# Designing a minibinder for an Actinoplanes cupin

A phenylalanine juts from a strand of the target, a mannose-6-phosphate isomerase-like protein of the cupin superfamily from Actinoplanes, and methionines of a 67-residue binder gather around it.

Target sequence: MRKLSFADLDTGDQGPRFTNVLPGHVTDRGGFRIYPEPGHRTHDGPGRHTHPIPEVFYIVQGQGEIEIEGEVVDKFEAGEAILIEPEEDHHLISRGEGPLAFVWMHLEPVE

Starting binder: MSERRAKRRMMMSMMSSMLSYMIRAHKENGGISRADQDEALDMMIEMMGEFAEEDEPDAFDFNDDDI

In silico complex, binder last:
């Protein structure tokens, strides 16, 4: 897992693919989530949450904690992005009084 | 069928534009103001309203498994 500041990101051209987070990759799929309640943990439950593709979360409102392999390893706030490596077990936890809102994007290798 | 792909591309384009605005604002101001955060949230809510009535493709149902 790497945490990135929006200050270090390149906006590039505003095409349908937002590609400047992970070299050699493009955004193929994405969406967003809004969690109004503090303490919400993504994929909450006893299990791991992993996938074979890298993912980036762009935090647009609120703050929280990033949990990797069952342990809180960092905090995040609006203006930060979180890059998840393939097969990393990850959960985002909403903290504070406002909603947590982020954009999620799956990153595909460019062929 | 092609309308679903066009809608998904439009959503991705809107999200990319919003992110580019947020990134530029952060570079310019050294942070994301609460006003900018609130505006981004309003855009997301508007996108939810525009895309909520469409059936999702079976291969990508936008559940928690996608994040």
């Amino acid at each position: 897992m790497r945490k990135l500041s929006f200050a270090d990101l390149d906006t590039g051209d505003q095409g349908p693919r937002f590609t400047n987070v992970l070299p050699g990759h493009v955004t193929d799929r994405g969406g967003f989530r809004i969690y109004p309640e503090p303490g919400h943990r993504t994929h909450d439950g006893p299990g791991r949450h992993t996938h074979p593709i890298p993912e980036v979360f762009y935090i647009v409102q609120g703050q929280g904690e990033i949990e990797i392999e069952g342990e809180v390893v960092d905090k995040f706030e609006a203006g930060e992005a979180i890059l998840i490596e393939p097969e990393e077990d990850h959960h985002l936890i909403s903290r504070g009084e406002g909603p947590l809102a982020f954009v999620w994007m799956h990153l595909e290798p460019v062929e | 069928m092609s309308e679903r792909r066009a809608k998904r591309r439009m959503m991705m384009s809107m999200m990319s534009s919003m992110l580019s605005y947020m990134i530029r604002a952060h570079k310019e101001n050294g942070g994301i103001s609460r006003a900018d955060q609130d505006e981004a949230l309003d855009m997301m809510i508007e996108m939810m309203g525009e895309f909520a009535e469409e059936d999702e493709p079976d291969a990508f149902d936008f559940n928690d498994d996608d994040i």

That phenylalanine is target Phe32. The binder meets the site with two helices and a C-terminal tail. Nothing here is measured in a laboratory: all structures and outcomes are computed. Each step mutates the parent sequence, meaning the best binder so far.

## Step 1

Would valine in place of Ile23 and serine in place of His26 tighten or loosen the grip on the target?

Tighten it, by prediction. In the first helix, Val23 keeps isoleucine's contacts with target Phe6, Leu9, Thr11 and Phe18. Ser26 gives up target Gly79 but stays against Phe6 and Ala7, adding a hydrogen bond to the Ala7 backbone. Smaller side chains may seat the helix better, though neither mutation is tested alone. Both enter the parent sequence.

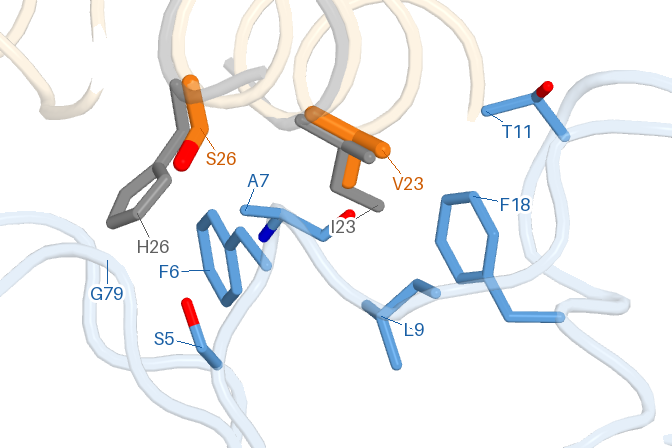
Val23 and Ser26 near target Phe6, Ala7, Leu9 and Phe18, with old side chains gray, new ones orange and target residues blue. Only one of the repeated predictions is pictured each time, with dashes for its possible hydrogen bonds; a bond that most other predictions lack is treated as absent in the text.

## Step 2

Would the binder bind better or worse with asparagine in place of Ser16 and leucine in place of Asp66?

Neither; predicted binding is similar. Asn16, in the first helix, hydrogen-bonds to the backbone of target Pro16. In the tail, Leu66 forfeits a salt bridge to target Arg29 but still touches Trp104 and His106. The bridge may be dispensable, or the changes may cancel. Neither is kept.

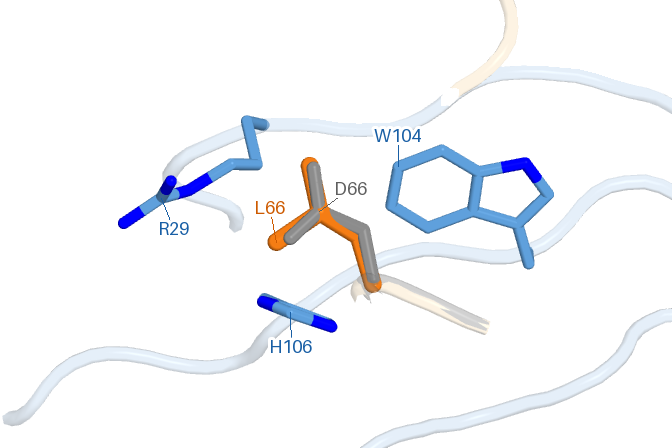
Leucine in place of Asp66, with target Arg29, Trp104 and His106.

## Step 3

What follows for target engagement from glutamate in place of Arg9, proline in place of Asp38 and glutamine in place of Met44?

Much weaker engagement is predicted. Position 9 has no stable contact either way. In the second helix, Pro38 loses a hydrogen bond to target Gln61, and Gln44 abandons methionine's nonpolar patch of target Phe32, Ile34, Val60 and Ala101. A polar amide probably suits that patch poorly, and proline may also disturb the helix. The parent sequence stands.

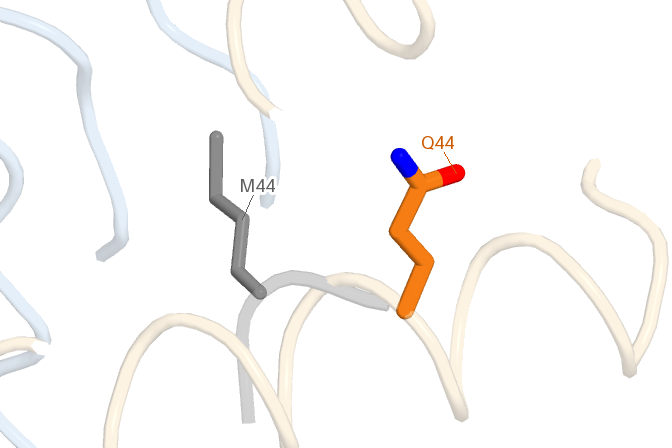
Glutamine in place of Met44, with the old binder laid onto the new pose and no target residue near enough to draw.

## Step 4

Are tryptophan in place of Ser26 and serine in place of Ala40 a gain or a loss for binding?

Seemingly a loss, as modelled. Trp26 touches target Phe6 and Gly79 but loses Ala7 and its backbone hydrogen bond. Ser40, in the second helix, loses alanine's faint contact with target Val60. As in step 1, a small residue at 26 appears to fit better than a ring. Both mutations are dropped.

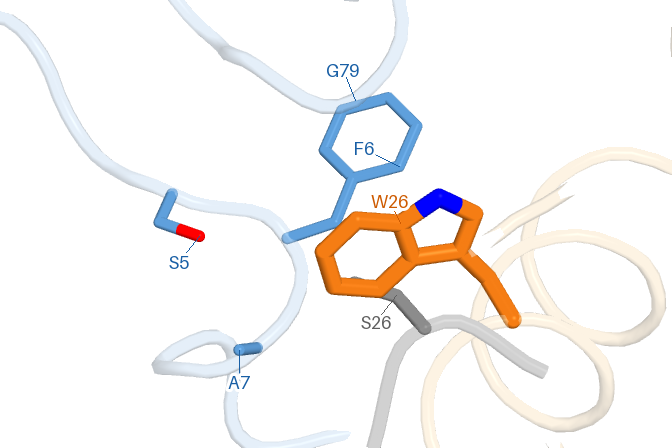
Tryptophan in place of Ser26, beside target Phe6, Ala7 and Gly79.

## Step 5

Are phenylalanine in place of Leu19 and threonine in place of Ser20 expected to enhance or reduce affinity?

They are expected to reduce it. Leu19, in the first helix, nestles among target Phe18, Tyr58 and Val103. Phenylalanine keeps Tyr58 but turns toward Leu9, Ile59 and Gly79, suggesting that the ring is too bulky for leucine's niche. Thr20 also loses a hydrogen bond to the target Gly15 backbone. Neither is adopted.

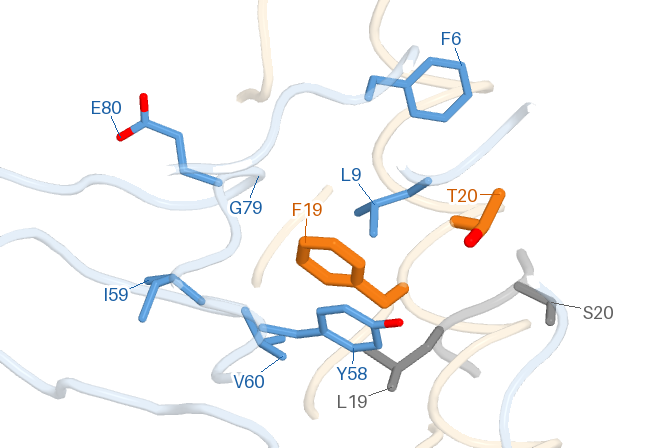
Phe19 and Thr20 with target Phe6, Leu9, Tyr58, Ile59 and Gly79.

## Step 6

Are tyrosine in place of Arg8, serine in place of Asp66 and arginine in place of Ile67 predicted to strengthen or weaken binding?

To weaken it. Tyr8 removes a positive charge near target Arg29 but finds no partner, and Ser66 loses its hold. Ile67 lies against target Arg33, Phe57, Phe102 and Trp104, its backbone hydrogen-bonded to His43, His49 and His90. Arginine trades all this for a salt bridge to target Asp28, and the binder shifts. That aromatic recess probably prefers a nonpolar occupant. The parent sequence remains.

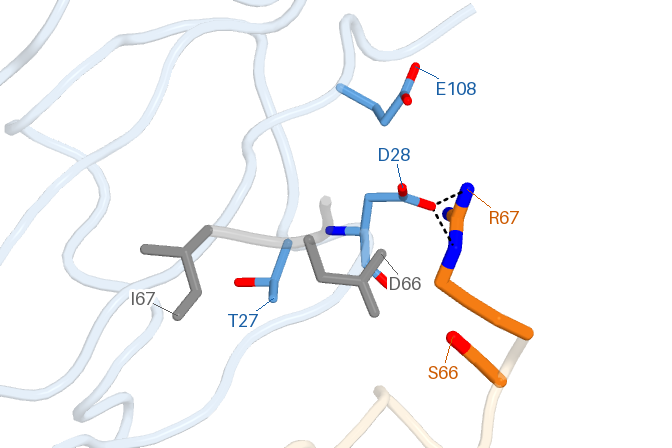
Arg67 and Ser66 with target Thr27, Asp28 and Glu108, the old binder laid onto the new pose.

## Step 7

Would tyrosine in place of Ser16 and histidine in place of Gln37 tighten or loosen the grip?

Loosen it greatly, the prediction says. Tyr16 spreads along the target loop from Gln14 to Phe18. His37, in the second helix, retains target Gln61 and Ala78 and hydrogen-bonds to the Val60 backbone. Binder Asp38 and Met44 lose target Gln61 and Ile34 respectively, but the contacts hardly explain so large a drop. Both mutations are discarded.

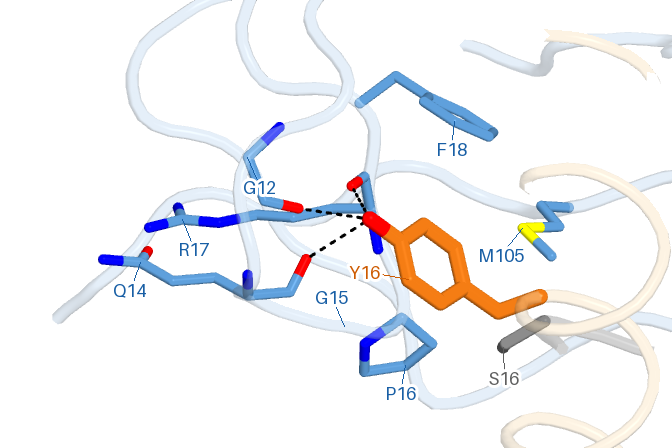
Tyrosine in place of Ser16, along target Gln14, Gly15, Pro16, Arg17 and Phe18.

## Step 8

Would binding be better or worse with isoleucine in place of Leu19 and methionine in place of Ile45?

Neither; it is computed to be similar. Ile19 keeps target Phe18, Tyr58 and Val103, as befits a side chain of leucine's size and chemistry. Met45, in the second helix, firms up a marginal contact with target Ile34 without evident benefit. The parent sequence is unchanged.

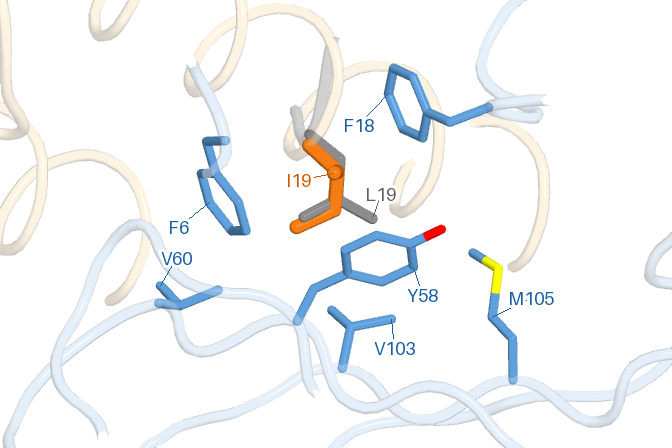
Isoleucine in place of Leu19, among target Phe18, Tyr58 and Val103.

## Step 9

How does engagement respond to tryptophan in place of Val23, lysine in place of Phe60 and glutamine in place of Ile67?

It is predicted to be much weaker. The binder moves, and Trp23 keeps target Phe6 but exchanges Leu9, Thr11 and Phe18 for Ala78 and Gly79. In the tail, Lys60 loses a light touch on target Gly31 and Phe32, while Gln67 retains only Trp104. Bulk at 23 and polarity at 67 are both plausible causes. None is retained.

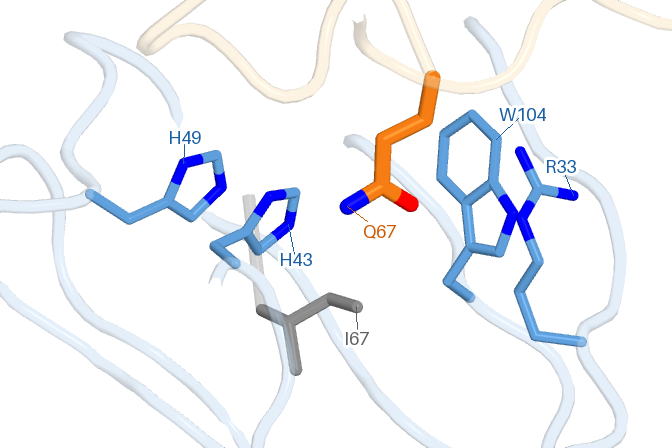
Glutamine in place of Ile67, with target Arg33, His43, His49 and Trp104, the old binder laid onto the new pose.

## Step 10

Would you call glutamine in place of Arg8 and serine in place of Asp61 a gain or a loss?

Seemingly a wash for predicted binding. Gln8 removes the like charge near target Arg29, while Ser61, in the tail, swaps a salt bridge to target Arg33 for a hydrogen bond. Either these charges matter little or their effects offset. The parent sequence stays.

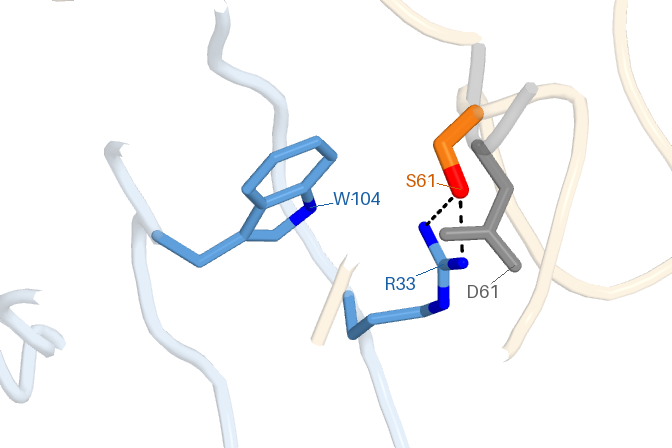
Serine in place of Asp61, near target Arg33 and Trp104.

## Step 11

Should serine in place of Met44 and isoleucine in place of Met48 enhance or reduce affinity?

They are expected to reduce it sharply. Both methionines reach from the second helix to cover target Phe32. Ser44 offers only a hydrogen bond to its backbone, and Ile48 merely grazes target Gly30. Binder Met15 loses Phe32 too. One hydrogen bond apparently cannot replace this nonpolar cover. Neither mutation goes forward.

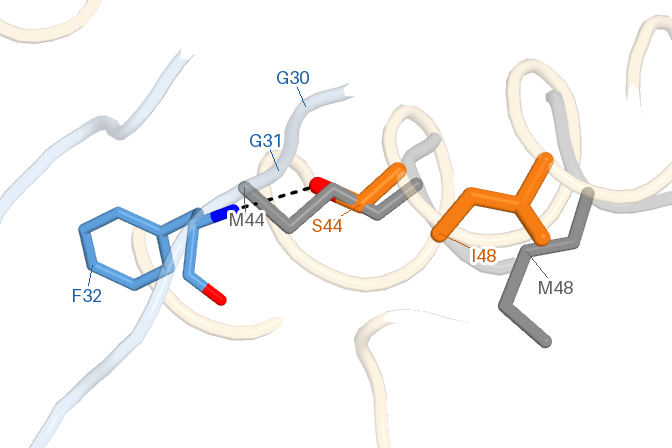
Ser44 and Ile48 with target Gly30, Gly31 and Phe32, the old binder laid onto the new pose.

## Step 12

Do tyrosine in place of Met11, arginine in place of Met22 and phenylalanine in place of Leu41 strengthen or weaken predicted binding?

They weaken it severely, leaving no reliable placement for the binder. In the parent sequence, which is retained, Met11 touches target Phe32, Met22 touches Phe6 and Val60, and Leu41 touches Ile34. Adding charge or rigid rings to these nonpolar contacts could be responsible, but no single cause can be assigned.

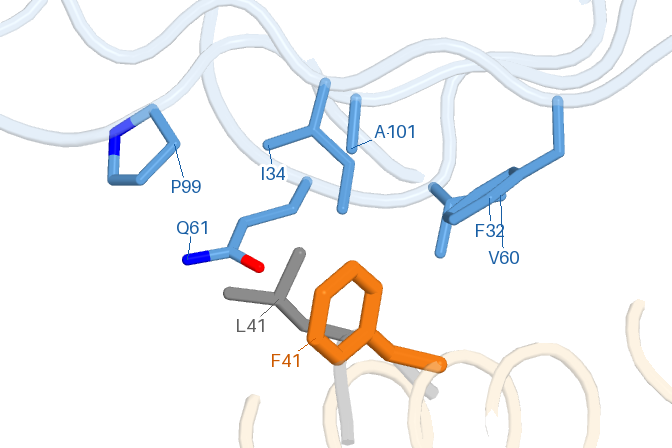
Phenylalanine in place of Leu41, with target Phe32, Ile34, Val60 and Gln61.

## Step 13

Would proline in place of Met15 and valine in place of Ser16 tighten or loosen the grip?

Loosen it drastically, by prediction, and the bound arrangement becomes uncertain. Met15 normally rests on target Gly31, Phe32 and Val103, and Ser16 on Gly15 and Pro16. Proline lacks methionine's reach and may kink the first helix, while valine also favors helices poorly. Both are set aside.

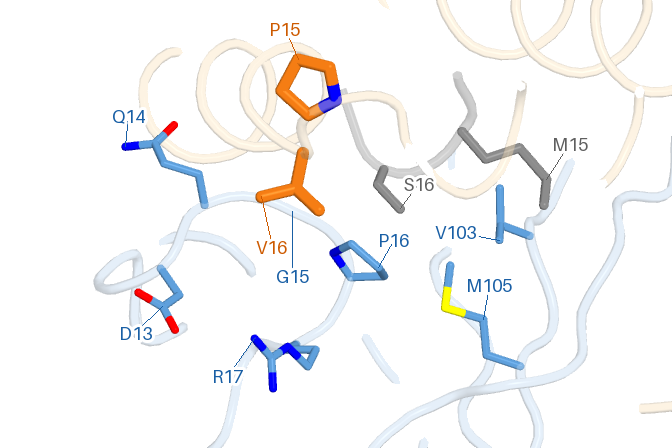
Pro15 and Val16 laid onto the earlier pose, with target Gly15, Pro16, Val103 and Met105.

## Step 14

Would binding be better or worse with tyrosine in place of Met15, tyrosine in place of Lys27 and leucine in place of Arg34?

Far worse, as modelled. The binder shifts, and Tyr15 only brushes methionine's partners, perhaps because a rigid ring conforms less well. Tyr27, in the first helix, touches target Phe6 but loses lysine's hydrogen bonds to the Ala7 and Leu9 backbone. Leu34 loses a slight contact with target Gln61. The parent sequence holds.

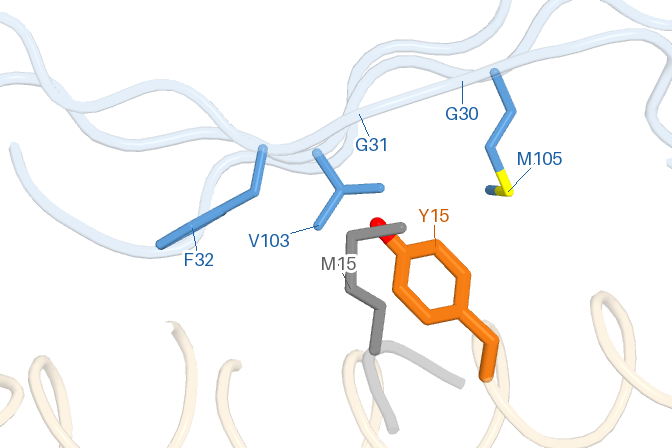
Tyrosine in place of Met15, near target Gly31, Phe32 and Val103.

## Step 15

What happens to engagement with glutamine in place of Leu19 and leucine in place of Asp38?

It is predicted to fall steeply, with no dependable bound structure. Gln19 would put a polar amide among target Phe18, Tyr58 and Val103, where isoleucine is tolerated. Leu38 cannot form aspartate's hydrogen bond to target Gln61. Either could contribute, and neither is kept.

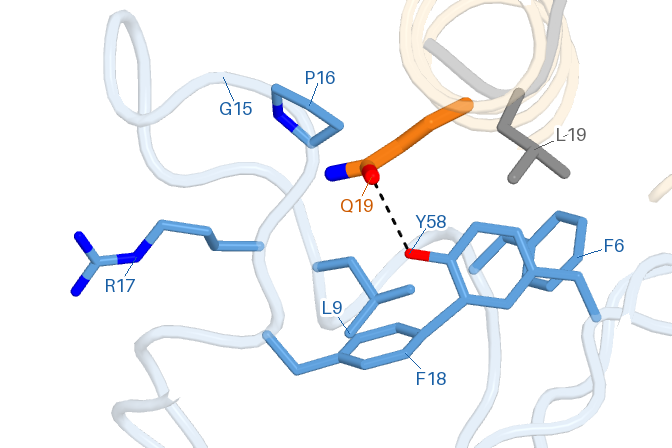
Glutamine in place of Leu19, with target Phe6, Leu9, Phe18 and Tyr58.

## Step 16

Are leucine in place of Met44, asparagine in place of Asp64 and leucine in place of Asp66 a gain or a loss?

Seemingly a gain in predicted binding. Leu44 keeps target Phe32 and Ile34, while binder Ala40 settles against Val60. In the tail, Asn64 gives up a salt bridge to target Arg33 and a backbone hydrogen bond to His43. Leu66 loses target Arg29 and Trp104 but holds His106 and adds a backbone hydrogen bond to His51. Leu66 brings no gain in step 2, so the credit remains unassigned. All three enter the parent sequence.

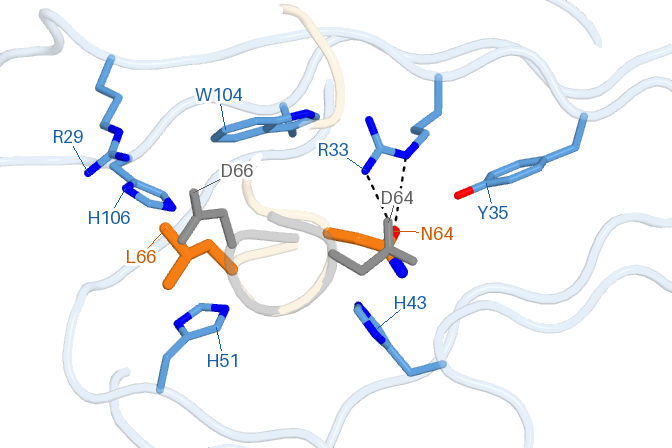
Leu66 and Asn64 with target Arg29, Arg33, His43, His51 and His106.

## What this target wants from a binder

The best design combines the mutations of steps 1 and 16, and is predicted to bind far better than the starting binder.

Final binder: MSERRAKRRMMMSMMSSMLSYMVRASKENGGISRADQDEALDMLIEMMGEFAEEDEPDAFDFNNDLI

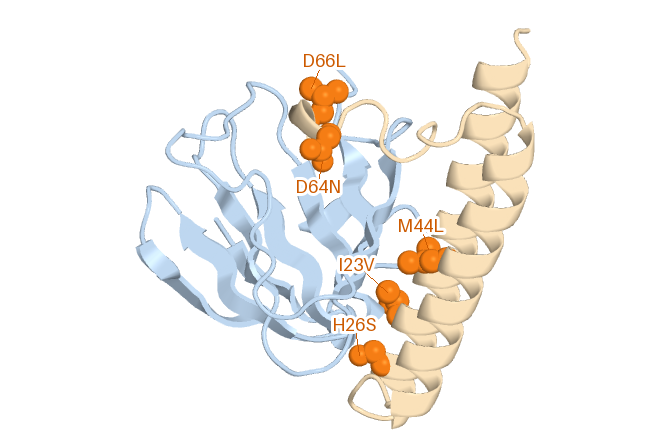
The final complex, target pale blue and binder pale orange, with side chains that differ from the start as orange spheres.

Because mutations are tested in groups, preferences at single positions are inferences. In the binder's first helix, the predictions favor flexible methionine at 15 against target Phe32 and Val103, and leucine or isoleucine at 19 against Phe18 and Tyr58. Near target Phe6, they favor methionine at 22, compact valine at 23, and serine at 26 and lysine at 27 to hydrogen-bond with the target backbone.

In the second helix, they favor nonpolar cover for target Phe32 and Ile34, with leucine at 41, leucine or methionine at 44 and methionine at 48. In the tail, isoleucine at 67 suits target Phe57 and Trp104, while the salt bridges from binder positions 61, 64 and 66 appear expendable.

The predictions disfavor large rings at binder positions 15, 19, 23 and 26, polar side chains at 19, 44 and 67, and proline within either helix.